Researcher: The target is an isoprenylcysteine carboxyl methyltransferase family protein.

Target sequence: MNRYGVLIGLVAAERLAELAVARRNRAWARRNGGVEHGRRHYPLIAAAHAGLLGGALLEARLGRSRFVPPLGWPMLAVALSAQALRWWCIASLGKRWNTRVIVVPGMPLVERGPYRRLRHPNYVAVVAEGVALPLVHTAWRTSLLFTAANLCLLRLRIRVENEALGHTGTAETRPQQGSVGRSAAGARG

Starting binder: DEAVVKLIAALFSAMIRDVEDDIEEVKEEIDEAGPDEREELEKELKELKELKEELQILRKLFIAAFQ

Backbone model:
């Protein structure tokens, strides 16, 4: 119980730090002529992620979940791996990383780090973490609900990104990581 | 446990602040908009205000669940 609460708190604190970085990077993108897409979908995505953390904590607090070592340890490993991938994505994008879909005209697509092998490594991290983090404490209700919501929201986010890149005539190439902007589930968890 | 609840509440507060920033941006766009653009921007403003209210309710319910 206390150990899982500490884990959730650390993730929440890390998410706050990421939001601060995203706000700074959004300011940079706007100064460089960035155009935001899907602005009204961002708060739904952000709410889903906050709900994940709150729901997992609540499910554990109400005694409806418990740590089960054969499940919990593998899920913790997956969650930590997803967090590492997430940090790798952030480092690879630098100032272009953001939680929103913002397109900065004239900037080349990022082909560093995890983006050399995956079109959407950040979305992989978000999905993996969303499934795994609640399952560390066997909070399967939270994992199921968030995964369903997250897949719907990521489908929407990917469509917004594809449309934004298609506006520039590059819809068939690797997408610009439109993480320039405010928090969107597709860019991060 | 109290610290963890406060951190998650802070996430909700940060999201509400981001929506408030969006609302102000849309208001500025409306002031500069021509007639063709104004209707869509006003619709977006209404949706953002409703979303802000929903987030405030969610934050309140979350905090209440842990009293």
């Amino acid at each position: 119980m206390n150990r899982y609460g500490v884990l959730i708190g650390l993730v929440a604190a890390e998410r706050l730090a990421e939001l601060a970085v995203a706000r700074r990077n959004r300011a940079w993108a706007r100064r460089n002529g960035g155009v935001e897409h899907g602005r009204r979908h961002y708060p739904l995505i952000a709410a889903a992620h906050a709900g994940l953390l709150g729901g997992a904590l609540l499910e554990a607090r109400l005694g409806r979940s418990r740590f089960v070592p054969p499940l919990g340890w593998p899920m913790l490993a997956v969650a930590l791996s997803a967090q590492a991938l997430r940090w790798w994505c952030i480092a690879s994008l630098g100032k272009r990383w953001n939680t929103r879909v913002i397109v900065v005209p004239g900037m080349p697509l990022v082909e560093r780090g995890p983006y050399r092998r995956l079109r959407h490594p950040n979305y992989v991290a978000v999905v993996a973490e969303g499934v795994a983090l609640p399952l560390v404490h066997t909070a399967w209700r939270t994992s199921l609900l968030f995964t369903a919501a997250n897949l719907c929201l990521l489908r929407l986010r990917i469509r917004v990104e594809n449309e934004a890149l298609g506006h520039t005539g590059t819809a068939e190439t690797r997408p610009q990581q439109g993480s320039v902007g405010r928090s969107a589930a597709g860019a991060r968890g | 446990d109290e610290a963890v609840v406060k951190l998650i509440a802070a996430l909700f507060s940060a999201m509400i602040r981001d929506v408030e920033d969006d609302i102000e941006e849309v208001k500025e766009e409306i002031d500069e908009a021509g007639p063709d653009e104004r209707e869509e921007l006003e619709k977006e403003l209404k949706e953002l205000k409703e979303l802000k209210e929903e987030l405030q309710i969610l934050r309140k319910l979350f905090i209440a669940a842990f009293q």

All structures and binding effects here are computed, not measured.

The first step makes Val4Gly and Asp18Glu in the binder. Val4 packs on target Ile8, Gly9 and Leu57, while Asp18 pairs with target Arg23 and hydrogen-bonds to Tyr42. Would this variant be preferred over the starting baseline?

Modeller: No, neither is predicted to bind better. Gly4 gives up most of the packing, while the longer Glu18 also reaches target Arg26 and Arg100. Loss and gain may cancel.

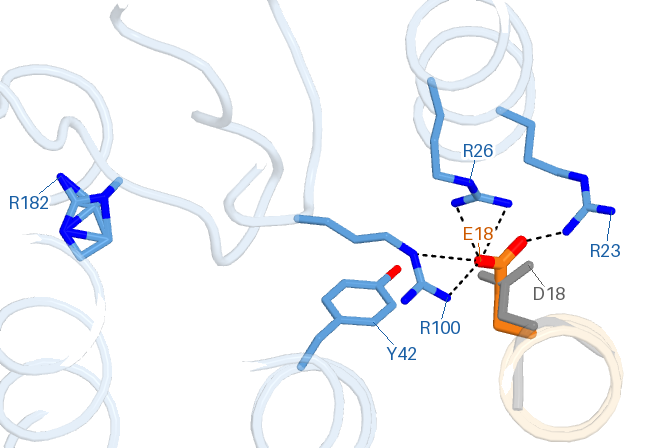
Asp18Glu near target Arg23, Arg26, Tyr42 and Arg100, with the old side chain gray, the new one orange and target residues blue. The close-ups each come from a single predicted structure, whose polar contacts are dashed; the text goes by what most predictions agree on, which may be fewer bonds.

Researcher: Binder Ile8 rests on target Leu53 and Gly54, and Leu11 on Ala12, Arg15 and Leu16. How would you describe the impact of Ile8His with Leu11Tyr?

Modeller: Negative, the predictions suggest. No reliable pose emerges, but polar groups may suit this largely greasy surface poorly.

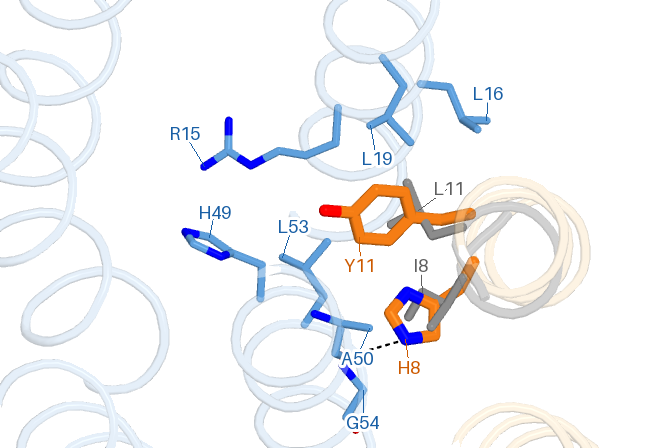
Ile8His and Leu11Tyr near target Arg15, Leu16, Leu53 and Gly54.

Researcher: Binder Asp1 grazes target Arg61, and Glu40 pairs with target Arg40. True or false: Asp1Thr with Glu40Gly would cost some binding.

Modeller: True, binding is predicted to fall, and the pose is uncertain. Both remove acids near arginines, and glycine may also loosen the second helix.

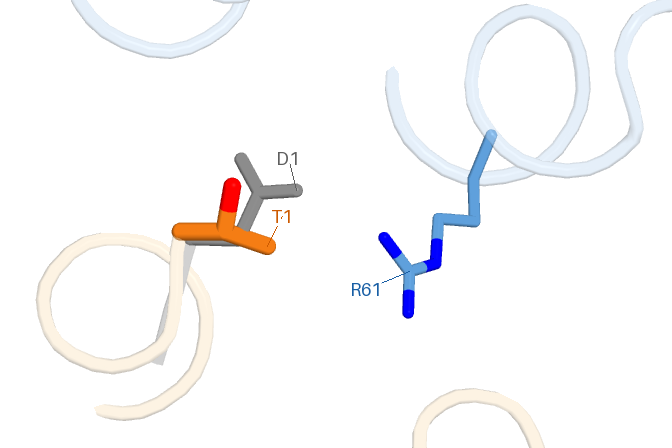
Asp1Thr near target Arg61.

Researcher: Would Leu11Phe, Glu44Asp and Leu55Gln hurt the binder's grip? Leu11 sits against target Ala12, Arg15 and Leu16, Glu44 pairs with Arg39, and Leu55 touches Ala47.

Modeller: No, predicted binding holds steady. Phe11 extends to target Leu19, His49, Ala50 and Leu53, and Gln55 hydrogen-bonds to the Pro43 backbone. The shorter Asp44 loses the salt bridge, perhaps offsetting those gains.

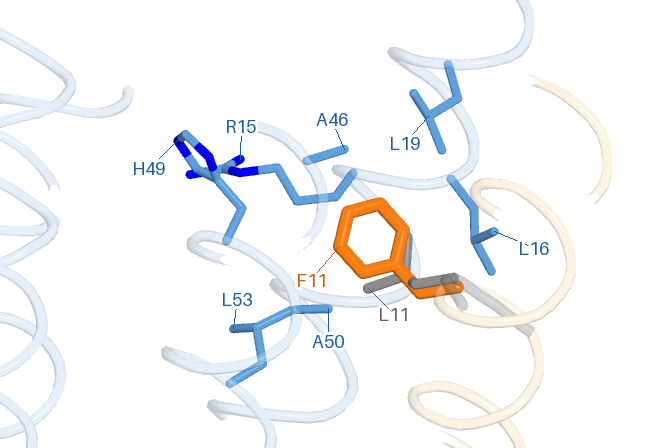
Leu11Phe near target Arg15, Leu16, Leu19, His49, Ala50 and Leu53.

Researcher: Binder Leu7 lies on target Gly9, and Val26 brushes Arg39. Would Leu7Arg with Val26Ile be a step backward?

Modeller: Yes, predicted binding worsens, with no dependable pose. A positive charge against a nonpolar stretch of target helix is a plausible cause, though it isn't tested alone.

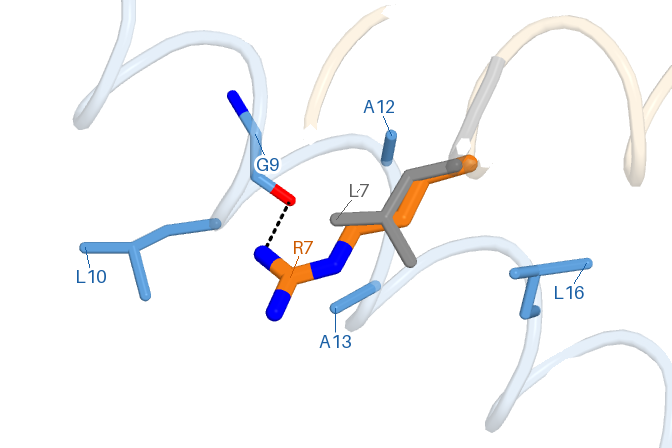
Leu7Arg near target Gly9, Leu10, Ala12, Ala13 and Leu16.

Researcher: Would Asp18Tyr, Glu29Asp and Phe66Tyr be preferred over the baseline? Asp18 engages target Arg23 and Tyr42, Glu29 pairs with Arg39, and Phe66 packs on Leu57, Leu58 and Arg61.

Modeller: No, the baseline is predicted to bind far better, and the variant can't be placed with confidence. Removing one acid, shortening another and adding a hydroxyl beside leucines could each contribute.

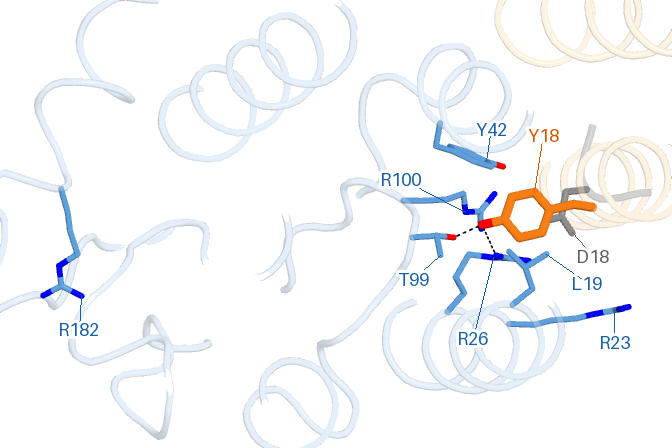
Asp18Tyr near target Arg23, Arg26, Tyr42 and Arg100.

Researcher: Binder Ala14 only skims target Leu16 and Leu19, and Ala65 touches Leu58. What is the impact of Ala14Val with Ala65Arg?

Modeller: Negligible, by prediction. Val14 now packs on target Leu19 and Arg65 keeps the Leu58 contact, so the interface changes little.

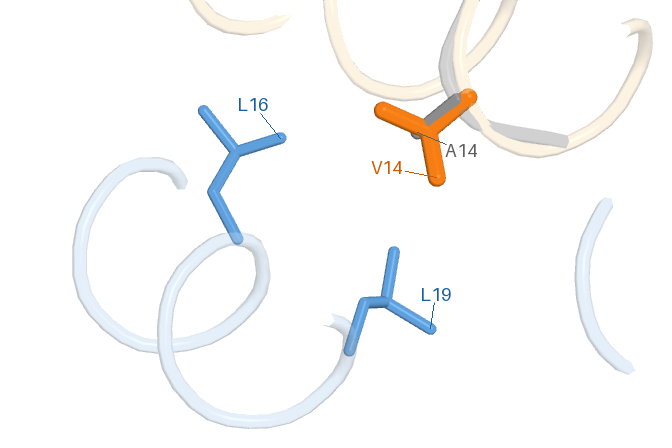
Ala14Val near target Leu16 and Leu19.

Researcher: True or false: Asp18Tyr with Glu44His would cost binding. The old residues form salt bridges with target Arg23 and Arg39, respectively.

Modeller: True, the predicted loss is large, and no pose is trustworthy. Both Tyr18 variants fare badly, suggesting that a bulky, uncharged ring suits this arginine cluster poorly, though each carries other substitutions.

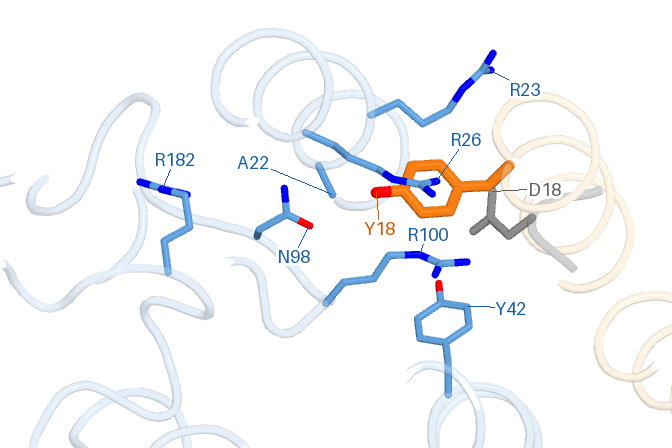
Asp18Tyr beside target Arg23, Arg26, Tyr42 and Arg100.

Researcher: Would Asp18Glu with Leu48Phe hurt the grip? Asp18 contacts target Arg23 and Tyr42, while Leu48 hardly reaches Arg40.

Modeller: No, it is predicted to improve it, and this becomes the baseline. Glu18 pairs with target Arg23, Arg26 and Arg100, and Phe48 packs on Arg39, Arg40 and Pro43. Aromatic rings lie well against arginine and proline, so both substitutions may help.

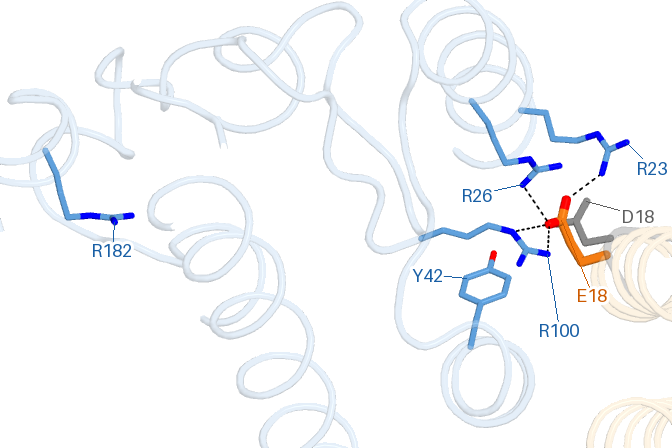
Asp18Glu among target Arg23, Arg26, Tyr42 and Arg100.

Researcher: Would Glu18Lys with Phe66Ile be a step backward? Glu18 holds those target arginines, and Phe66 covers Leu57, Leu58 and Arg61.

Modeller: Yes, predicted binding worsens sharply, leaving no convincing pose. The arginines probably repel lysine, and isoleucine may cover less of the leucine patch.

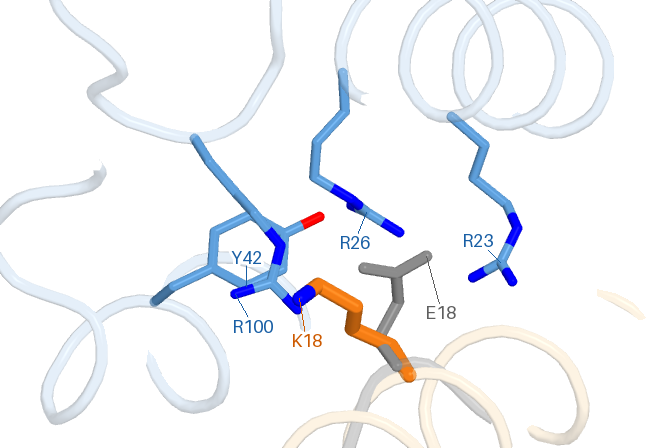
Glu18Lys laid onto the baseline's pose, near target Arg23, Arg26, Tyr42 and Arg100.

Researcher: Would Val4Gly, Leu7Gln and Leu55Tyr be preferred? In this baseline, Val4 packs on target Gly5, Ile8 and Gly9, Leu7 packs on Gly9 and Ala13, and Leu55 just brushes Ala47.

Modeller: Yes, the variant is predicted to bind better and becomes the baseline. Tyr55 packs on target Pro43 and Ala47 and hydrogen-bonds to the Pro43 backbone. Gly4 makes only light contact and Gln7 keeps Gly9, so tyrosine is the likeliest contributor, though it isn't isolated.

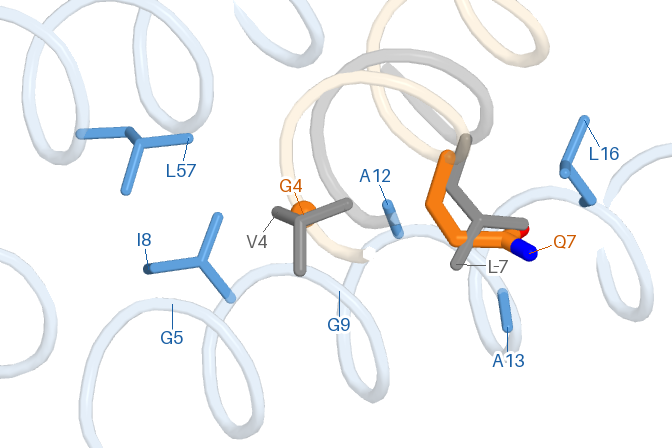
Val4Gly and Leu7Gln near target Gly5, Ile8, Gly9 and Ala13.

Researcher: Binder Asp21 pairs with target Arg23 and Arg26, and Tyr55 holds Pro43 and Ala47. How would you describe Asp21Ile with Tyr55Ala?

Modeller: Strongly negative in the predictions, with the pose unresolved. Isoleucine cannot form salt bridges, and alanine lacks tyrosine's ring and hydroxyl. Either loss could matter.

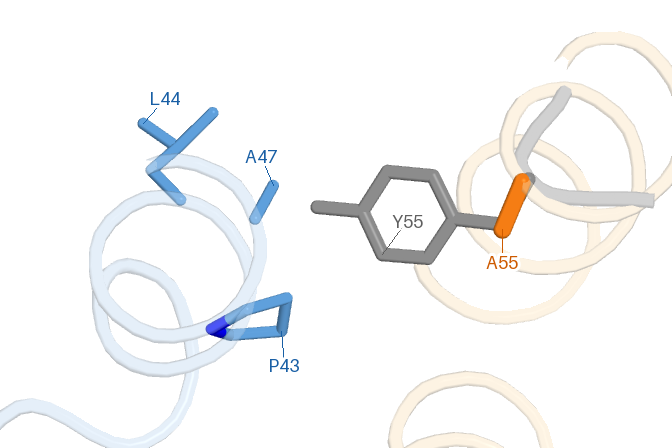
Tyr55Ala laid onto the baseline's pose, near target Pro43, Leu44 and Ala47.

Researcher: Binder Ala3 has no lasting target contact, and Ala14 skims Leu16 and Leu19. True or false: Ala3Phe with Ala14Val would cost binding.

Modeller: False, it gains predicted binding and becomes the baseline. Phe3 lies on target Gly9 and Leu10, and Val14 packs on Leu16 and Leu19. The added nonpolar contact may outweigh changes nearby, where binder Glu18 trades its salt bridges for a hydrogen bond to target Tyr42 and binder Asp22 picks up Arg26.

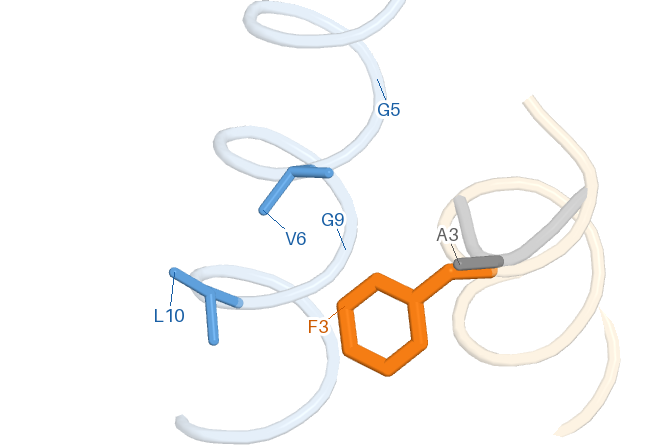
Ala3Phe near target Gly5, Val6, Gly9 and Leu10.

Researcher: Would Arg17Glu with Lys43Glu hurt the grip? Binder Arg17 sits close to the like-charged target Arg23, and Lys43 grazes Arg40.

Modeller: No, binding is expected to hold steady, so the baseline stays. Glu17 makes no stable contact, and Glu43 pairs with target Arg40. The charges look better matched, and the contacts don't explain why nothing is gained.

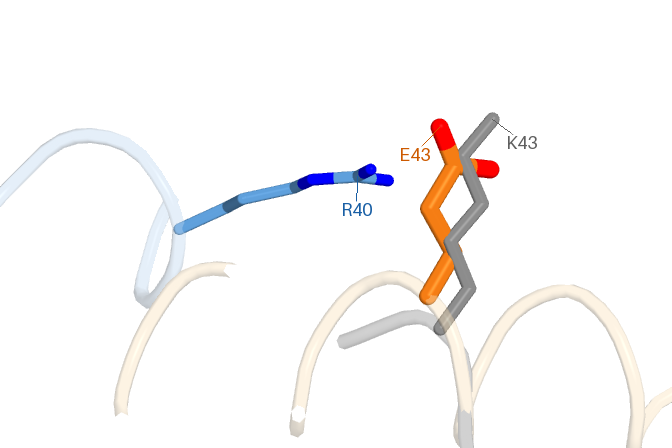
Lys43Glu near target Arg40.

Researcher: Would Gln56Lys with Ile57Leu be a step backward? Neither binder residue makes steady contact with the target.

Modeller: No, the prediction is more like standing still. Both replacements also stay off the interface, which probably explains it.

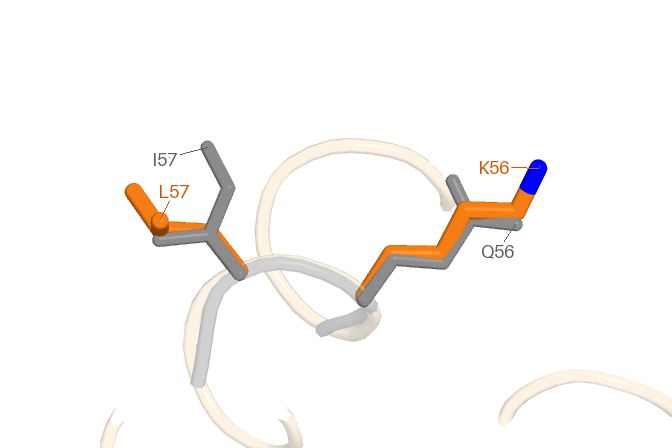
Gln56Lys and Ile57Leu, with no target residue close enough to draw.

Researcher: Would Lys6Ala, Arg17Glu and Glu25Met be preferred? Lys6 is off the interface, Arg17 is near target Arg23, and Glu25 pairs with Arg26, Arg30 and Arg39 but lies close to Glu36.

Modeller: No, neither design is predicted to bind better. Ala6 and Glu17 make no steady contact, and Met25 packs on target Arg30. Relief from like charges, plus binder Glu18 regaining Arg26 and Arg100, may balance the lost salt bridges.

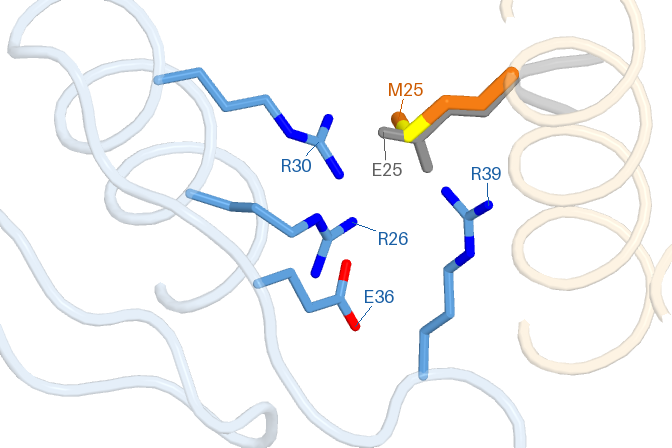
Glu25Met near target Arg26, Arg30, Glu36 and Arg39.

Researcher: Which design comes out best overall?

Modeller: The one carrying Ala3Phe, Val4Gly, Leu7Gln, Ala14Val, Asp18Glu, Leu48Phe and Leu55Tyr. It is predicted to bind far better than the start, with a confidently modelled interface.

Final binder: DEFGVKQIAALFSVMIREVEDDIEEVKEEIDEAGPDEREELEKELKEFKELKEEYQILRKLFIAAFQ

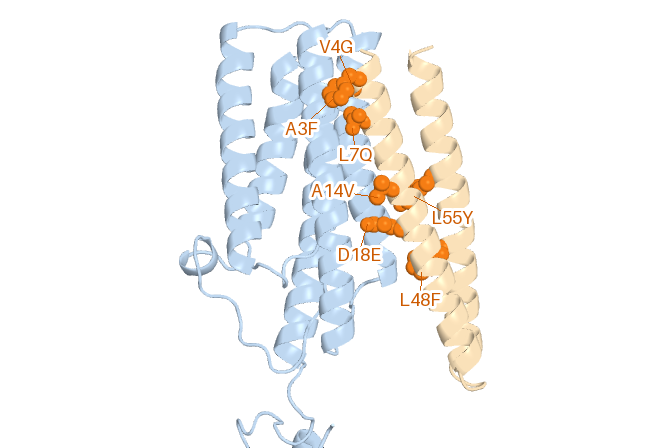
The final complex, with the target pale blue, the binder pale orange and side chains that differ from the start as orange spheres.

Researcher: What does this target want from a binder?

Modeller: The predictions favor nonpolar side chains along its greasy helices. Binder Phe3, Ile8, Leu11, Phe12, Val14, Met15, Phe62 and Phe66 cover the surface that includes target Gly9, Leu16, Ala50 and Leu57. Around target Pro43, they favor aromatic rings at binder positions 48 and 55, with the Tyr55 hydroxyl available to the backbone.

For the target's arginines, they favor acids at binder positions 18, 21, 22, 29, 40, 44 and 47, although further acids bring no clear gain and position 25 tolerates methionine.

They disfavor variants with tyrosine or lysine at binder position 18, arginine at 7, polar rings at 8 and 11, glycine at 40, or isoleucine at 21 with alanine at 55. Every step combines substitutions, so these single-position lessons remain inferences.